# Shaping a minibinder against a Flavobacteriales cytochrome c

The surface this binder covers on a Flavobacteriales cytochrome c is a short stretch of helix and its neighboring loops. Lysines and arginines make it rich in positive charge, with small hydrophobic patches among them.

Target sequence: MNHVLLFLLCLLSTTQLFAQENEIPTSIERGAIVYKRNCAVCHSKKGTGKGKRIPPLAGSDYLMNNRIESIRAVKYGLEGKITVNGIVYDKEMKAVNLSEQEVADVMNYIRNTWGNQSDETVTATEVAAIQKD

Starting binder, 66 residues with three helices: SLIDELLDRFKDFAQQADGDDDDLAFNIQGFAEAIREMDDGEDAERFFQRQVDQWNSWLGDDDDDQ

Computed backbone of the complex, before any changes:
Amino acid sequence: MNHVLLFLLCLLSTTQLFAQENEIPTSIERGAIVYKRNCAVCHSKKGTGKGKRIPPLAGSDYLMNNRIESIRAVKYGLEGKITVNGIVYDKEMKAVNLSEQEVADVMNYIRNTWGNQSDETVTATEVAAIQKD
Amino acid sequence: SLIDELLDRFKDFAQQADGDDDDLAFNIQGFAEAIREMDDGEDAERFFQRQVDQWNSWLGDDDDDQ
């Protein structure tokens, strides 16, 4: 066996060591668990919300058009009026006690389930950078 | 036993929060999974109370009451 083959095998090993567990399908799977445990009691299993109090996430123009504000709402809570699919909601949502990775994972889930689709992945680093104001 | 007590209280709470049977089962399972990940019974109790407080906030702030 020559030294070039051994060197190539080492390179393959090092690339495997740099692989991240935060690939989008894995993040969505973790996010589904986060949603079930922390969000579904309010937004329902299918993300349809509840009446005039709790907006839908499924098919939500607000969620899909306001990425940063949606992350901020999970991190710090949301108050004041928002419009979702033409309907005004004016109820407080309290901050959810989640790690930055859990926020990223649940955002990836809700933005890519129930017919929602997003090409942009939310990362824990992005969540960490988002400030209350 | 603390976990069993919190599960019973959550079932009663979730039935009052209203939803179809599919949502209720899903929510109970999610709560059970969440508190089993918690090492501290105080943390599990605080988590339950946070769910109740959020719901009470919405119930006490009815749409046209403001």

Every structure, contact and binding outcome here comes from prediction, with nothing measured in a lab. Each round makes substitutions in the baseline, the best binder so far.

## Round 1: Asp23 to Ala, Asn27 to Glu, Leu59 to Arg, Asp61 to Phe

Binder Asp23 touches target Ser44 and hydrogen-bonds to the Lys45 backbone. Asn27 rests on target Val41, Leu59 grazes target Arg53, and Asp61 pairs with target Lys91. What does replacing them do?

The predicted effect is negative, and the binder has no reliable placement. Removing acids and adding arginine may suit this basic surface poorly.

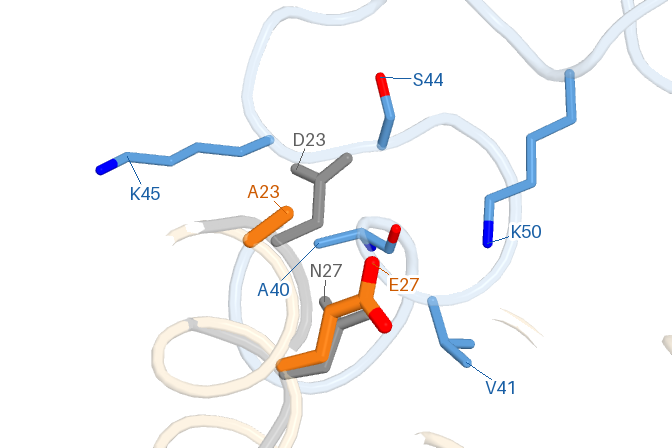
Asn27 to Glu and Asp23 to Ala, with old side chains gray, new ones orange, and target residues, including Val41, Ser44 and Lys45, blue. Dashes in these pictures mark polar contacts in a single prediction; the text goes by what most predictions agree on, which may be fewer bonds.

## Round 2: Phe10 to Arg

Phe10, in helix 1, only brushes target Val41. How does arginine fare here?

The predicted effect is neutral. Arginine is just as peripheral, which may explain the tolerance, although binder Gln54 loses its hydrogen bond to the target's Glu92 backbone.

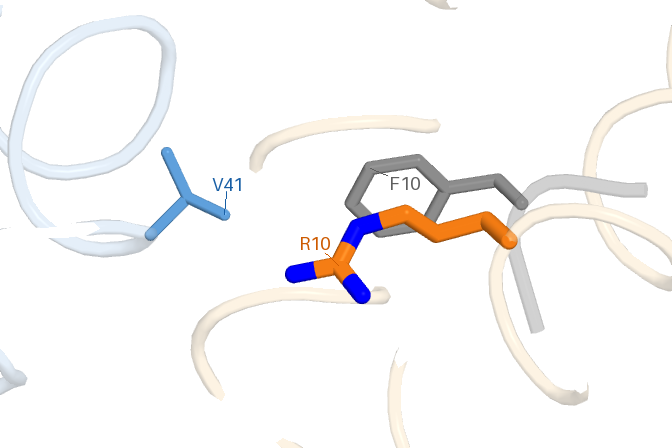
Phe10 to Arg beside target Val41.

## Round 3: Gln29 to Trp, Glu33 to Gln, Arg50 to Phe, Asp63 to Thr

In helix 2, Gln29 hydrogen-bonds to target Lys36, and Glu33 forms salt bridges with target Lys36 and Arg37. Arg50 skims target Ala95, while Asp63 skims target Arg53 and Lys91. What follows when they all change?

The predicted effect is negative, with no dependable binding position. Neutralizing Glu33 is a plausible cause, but it is not tested alone.

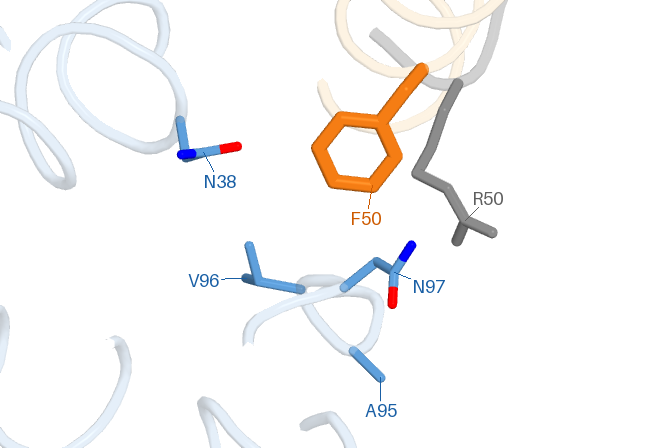
Arg50 to Phe near target Ala95 and Asn97.

## Round 4: Asn27 to Ile, Glu33 to Met, Trp58 to Ala, Leu59 to Thr

Trp58, in helix 3, lies against target Cys42, Ile54 and Lys91 and hydrogen-bonds to the Glu92 backbone. What if it changes along with Asn27, Glu33 and Leu59, which face target Val41, Lys36/Arg37 and Arg53?

The predicted effect is strongly negative. No convincing complex emerges, so contacts cannot show which substitution is responsible.

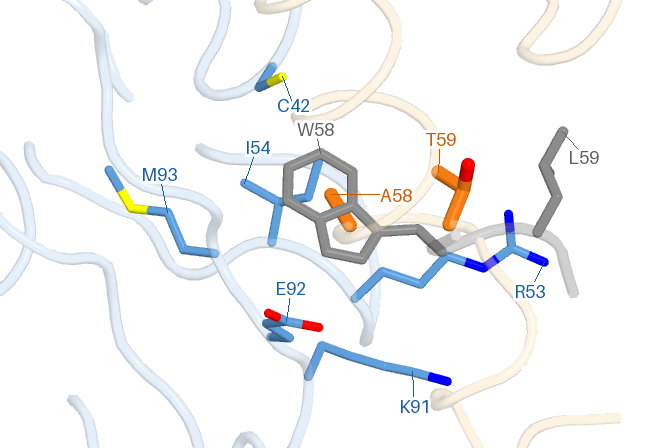
Trp58 to Ala and Leu59 to Thr, overlaid on the earlier pose near target Cys42, Arg53 and Ile54.

## Round 5: Asp53 to Tyr

Binder Asp53, in helix 3, hardly reaches target Lys94. Does a ring make a difference?

The predicted effect is negligible. Tyrosine leans on Lys94, but binder Trp58 loses its hydrogen bond to the target backbone, perhaps cancelling the gain.

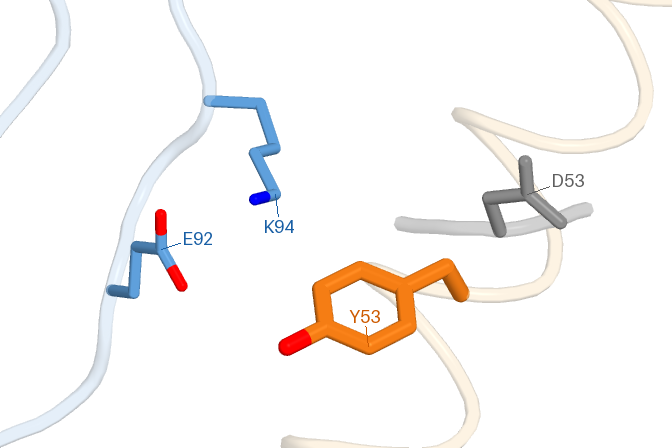
Asp53 to Tyr with target Glu92 and Lys94.

## Round 6: Leu59 to Thr

Leu59, late in helix 3, makes only glancing contact with target Arg53. What does threonine do by itself?

The predicted effect is strongly positive, and this becomes the baseline. Thr59 nestles against Arg53. Binder Phe13 and Ser57 gain contact with target Val41 and Lys94, and binder Glu37 forms a salt bridge with target Arg37. Hydrogen bonds to the target's Glu92 backbone disappear, as does binder Glu33's packing on Arg37. The smaller, more polar side chain may let the whole binder settle differently, a benefit apparently overwhelmed in round 4.

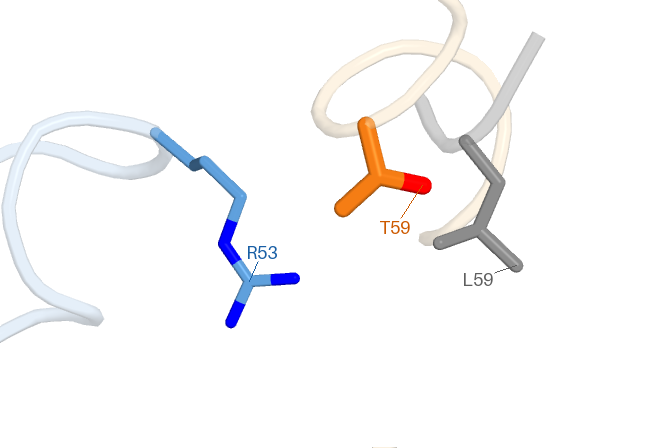
Leu59 to Thr beside target Arg53.

## Round 7: Arg50 to Gln

Binder Arg50, in helix 3, now lies against target Asn97. What happens with an uncharged side chain?

The predicted effect is neutral. Glutamine scarcely reaches Asn97, suggesting that this contact contributes little.

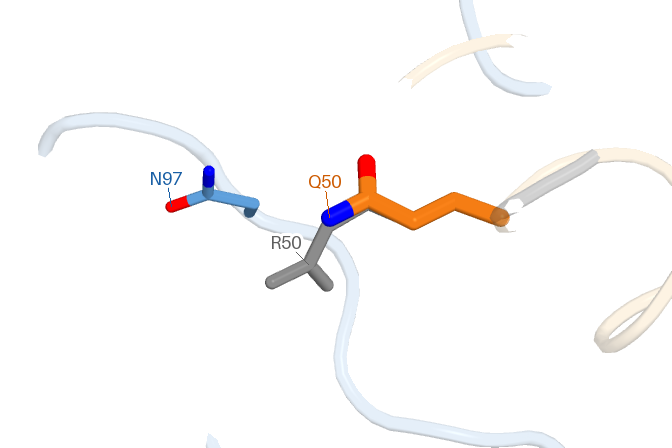
Arg50 to Gln near target Asn97.

## Round 8: Ala17 to Tyr, Asp18 to Gln, Glu33 to Asp, Ala34 to Glu

In a binder loop, the Ala17 backbone hydrogen-bonds to target Lys50, and Asp18 pairs with target Arg53. Glu33 bridges target Lys36 and Arg37, and Ala34 touches the latter. How does this set fare?

A large negative effect is predicted. Tyr17 and Glu34 keep the old contacts, but neutral Gln18 and shorter Asp33 lose their salt bridges, and binder Phe13 leaves target Val41. These losses probably outweigh new contacts from binder Trp58 and Asp62 to target Arg53.

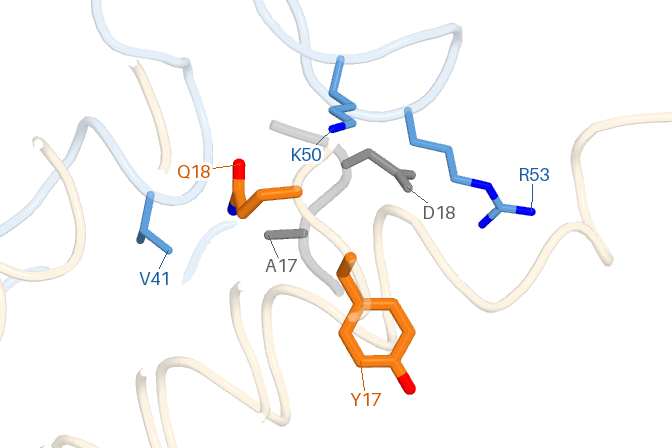
Ala17 to Tyr and Asp18 to Gln with target Val41, Lys50 and Arg53.

## Round 9: Glu37 to Ile

Binder Glu37, in helix 2, forms a salt bridge with target Arg37. What if it turns hydrophobic?

The predicted effect is sharply negative. Isoleucine only grazes the arginine and cannot complement its charge, so the missing salt bridge is the likely cause.

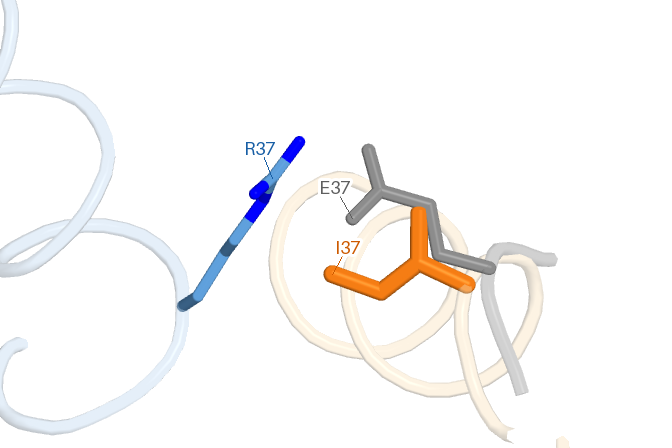
Glu37 to Ile opposite target Arg37.

## Round 10: Asn27 to Leu, Gly30 to Ala, Gln51 to Phe, Val52 to Arg

Asn27 sits on target Val41, Gly30 and Gln51 lightly touch the target helix around Arg37, and Val52 has no lasting partner. What comes of replacing them together?

The predicted effect is strongly negative, leaving the binder's position uncertain. Added bulk may crowd the target helix.

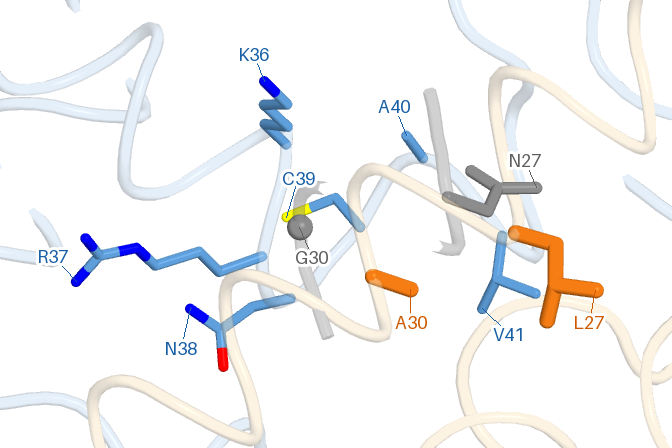
Asn27 to Leu and Gly30 to Ala, overlaid on the earlier pose near target Lys36, Arg37 and Val41.

## Round 11: Arg50 to Asn

Binder Arg50 still contacts target Asn97. Does an amide shorter than glutamine matter?

Essentially no effect is predicted. Asparagine has no consistent target contact, again suggesting that this one is dispensable.

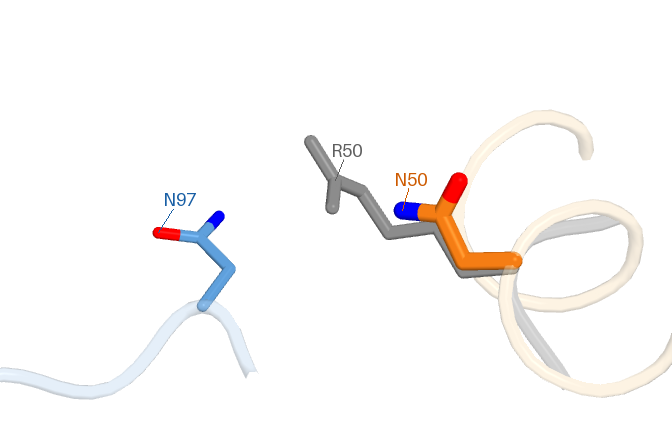
Arg50 to Asn near target Asn97.

## Round 12: Ala17 to Ile, Gln29 to Glu, Ser57 to Ala, Trp58 to Ala

Ala17 and Gln29 hydrogen-bond to target Lys50 and Lys36. Ser57 touches target Glu92 and Lys94, while Trp58 spreads across target Cys42, Ile54, Pro55, Lys91 and Met93. Where does changing them lead?

The predicted effect is positive, and all four substitutions join the baseline. Glu29 forms a salt bridge with Lys36, Ala57 keeps serine's contacts, and Ile17 merely brushes target Val41 and Lys50. Ala58 touches target Ile54 and makes a backbone-to-backbone hydrogen bond with Glu92. Charge pairing and a closer backbone may offset the lost ring, though no single substitution can take the credit.

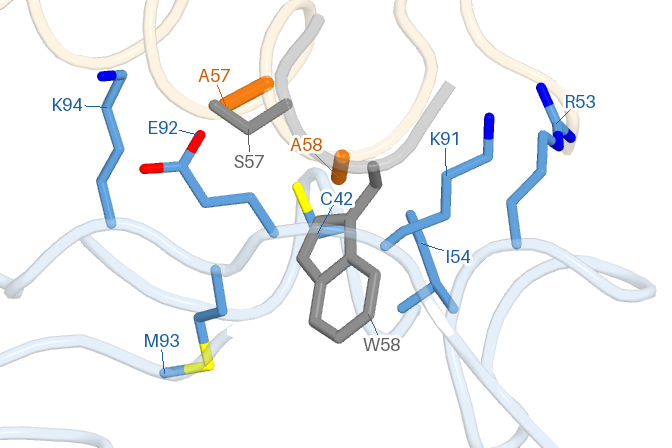
Trp58 to Ala and Ser57 to Ala near target Ile54, Glu92 and Lys94.

## Round 13: Phe26 to Glu, Asn27 to Val, Glu29 to Tyr, Asp65 to Ser

In helix 2, Phe26 covers target Lys36, Ala40 and Lys45, Asn27 meets target Val41, and Glu29 pairs with Lys36. Asp65, in the tail, has no stable contact. How do the replacements compare?

Their predicted effect is strongly negative, with no trustworthy docking position. Losing both aromatic packing and a salt bridge could explain it.

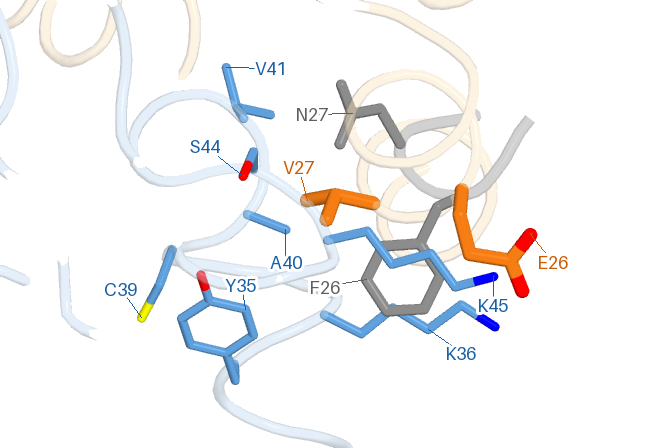
Phe26 to Glu and Asn27 to Val, overlaid on the earlier pose near target Lys36, Val41 and Lys45.

## Round 14: Gln51 to Phe

Gln51, in helix 3, sits just within reach of target Arg37, Asn38 and Val41. What does phenylalanine do alone?

The predicted effect is large and negative. The ring presses on Asn38 and Val41, but binder Phe13, Asp18 and Trp55 lose their packing against target Val41, Lys50 and Cys42, respectively. It may act as a wedge, gaining local contact at the wider interface's expense.

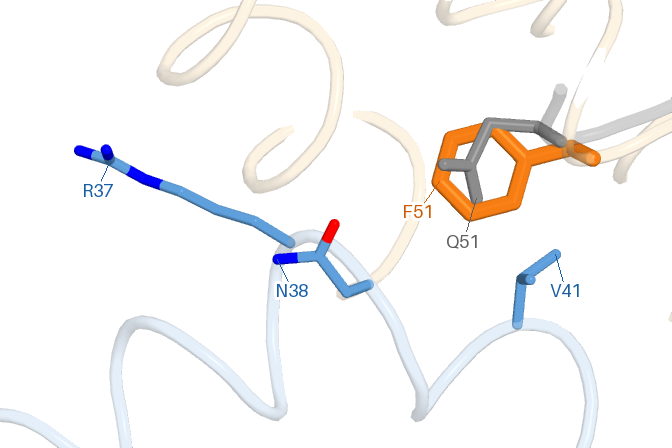
Gln51 to Phe with target Arg37, Asn38 and Val41.

## Round 15: Trp55 to Tyr

Trp55, in helix 3, rests on target Cys42 and Ile54. How does a smaller aromatic compare?

Its predicted effect is negative. Tyrosine keeps Cys42 but trades Ile54 for target Val41. Binder Gln54 loses target Met93, although Ile17 gains target Lys50. Tryptophan's broader ring probably spans this hydrophobic patch better.

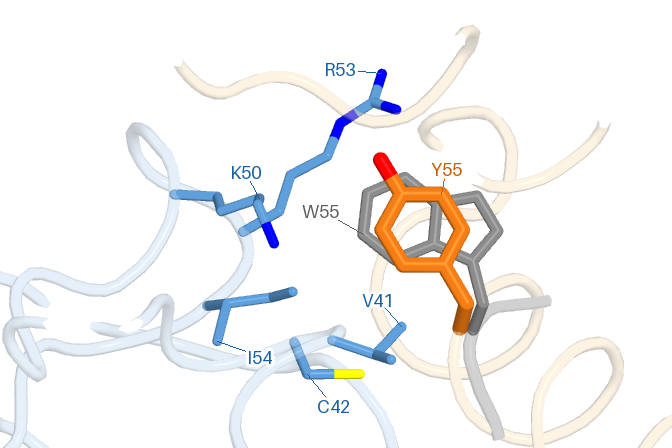
Trp55 to Tyr among target Val41, Cys42 and Ile54.

## Round 16: Phe26 to Trp, Asn27 to Val, Gln54 to Val, Asp65 to Met

Phe26 and Asn27 lie around target Ala40 and Val41, and Asp65 remains unengaged. Binder Gln54 touches target Met93 and Lys94, hydrogen-bonding to the latter's backbone. What does a more hydrophobic set do?

The predicted effect is negative. Trp26 adds target Tyr35 and Val27 adds Ala40, but Val54 loses the hydrogen bond and only skims target Cys42 and Lys94. That loss may outweigh the extra packing, though it is not isolated.

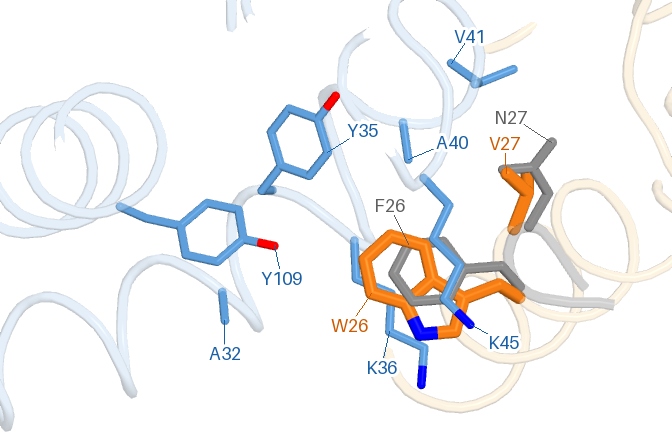
Phe26 to Trp and Asn27 to Val near target Tyr35, Ala40 and Val41.

## Round 17: Phe13 to Tyr, Glu37 to Asp, Arg50 to Leu, Ala57 to Lys

Binder Phe13, Glu37 and Arg50 meet target Val41, Arg37 and Asn97, respectively, and Ala57 touches target Glu92 and Lys94. What is the result of swapping them?

A strongly negative effect is predicted, even though Asp37 keeps its salt bridge and Lys57 makes one with Glu92. Tyr13 and Leu50 both disengage. Since position 50 tolerates lost contact in earlier rounds, likelier causes are Tyr13 or the added positive charge near Lys94.

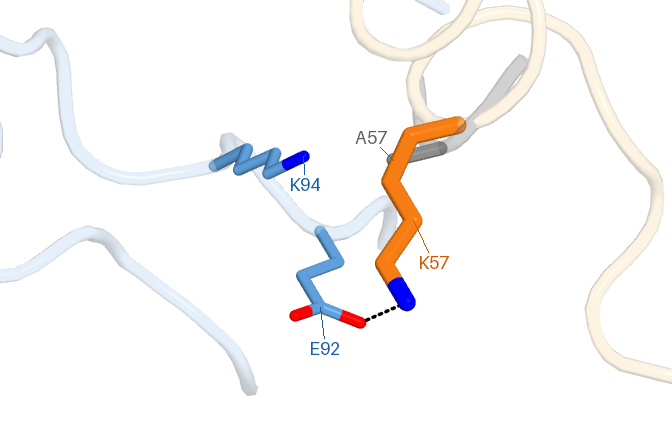
Ala57 to Lys with target Glu92 and Lys94.

## Round 18: Phe47 to Tyr

Phe47, in helix 3, brushes target Arg37 and Asn38. Does adding a hydroxyl matter?

The predicted effect is neutral. Tyrosine hydrogen-bonds to the Arg37 backbone, perhaps only repaying the cost of shedding water.

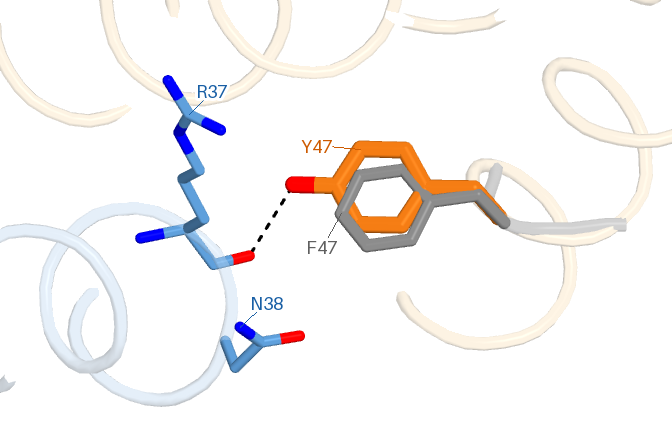
Phe47 to Tyr beside target Arg37 and Asn38.

## Round 19: Ile3 to Val

Ile3, in helix 1, makes no sustained contact with the target. What does trimming it do?

The predicted effect is negligible, probably because valine also stays clear of the interface.

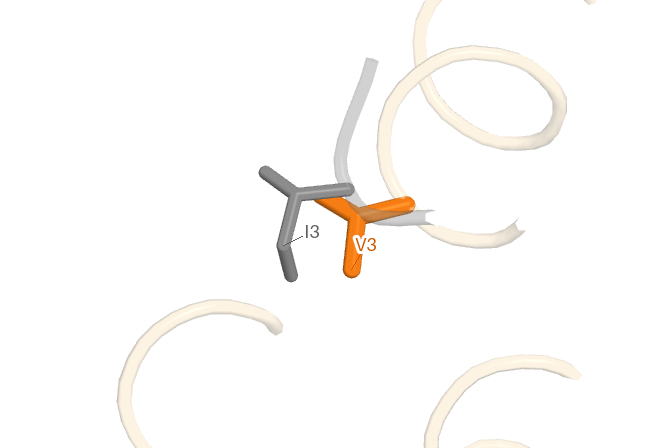
Ile3 to Val, with no target residue close enough to show.

## What this target wants from a binder

The best design comes from round 12 and is predicted to bind far better than the start. It carries Ala17 to Ile, Gln29 to Glu, Ser57 to Ala, Trp58 to Ala and Leu59 to Thr.

Final sequence: SLIDELLDRFKDFAQQIDGDDDDLAFNIEGFAEAIREMDDGEDAERFFQRQVDQWNAATGDDDDDQ

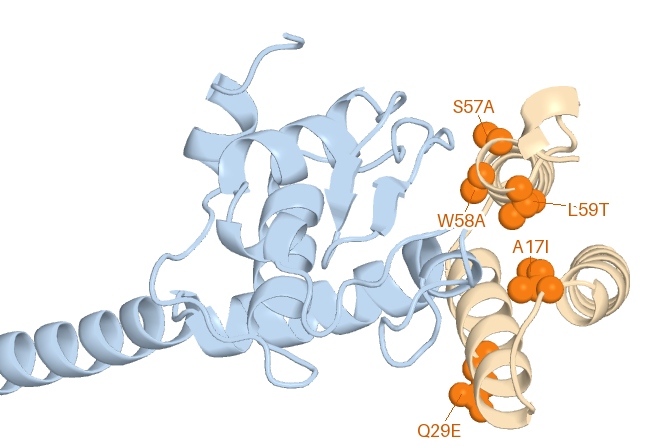
The final complex, with the target pale blue, the binder pale orange and the substituted side chains as orange spheres.

The predictions favor acids that reach the target's basic residues: binder Glu37 against Arg37, Glu29 and Glu33 against Lys36, and Asp18 against Arg53. The case for Glu37 is clearest, because it is changed alone.

They also favor aromatics on the hydrophobic patches, with Trp55 on target Cys42 and Ile54 and, less directly supported, Phe13 on target Val41 and Phe26 around target Ala40. Late in helix 3, small side chains do well, especially Thr59, with Ala57 and Ala58 supported only as part of a group. Binder Asp23, Gln54 and Ala58 supply hydrogen bonds to the target backbone.

The predictions argue against removing the paired acids, placing a bulky ring at binder position 51, or shrinking Trp55 to tyrosine. Every set that replaces Asn27 also fares worse, though its own role is unresolved. Binder positions 3, 10, 47, 50 and 53 tolerate the single substitutions tried. A new contact is best judged by what happens to the rest of the modelled interface.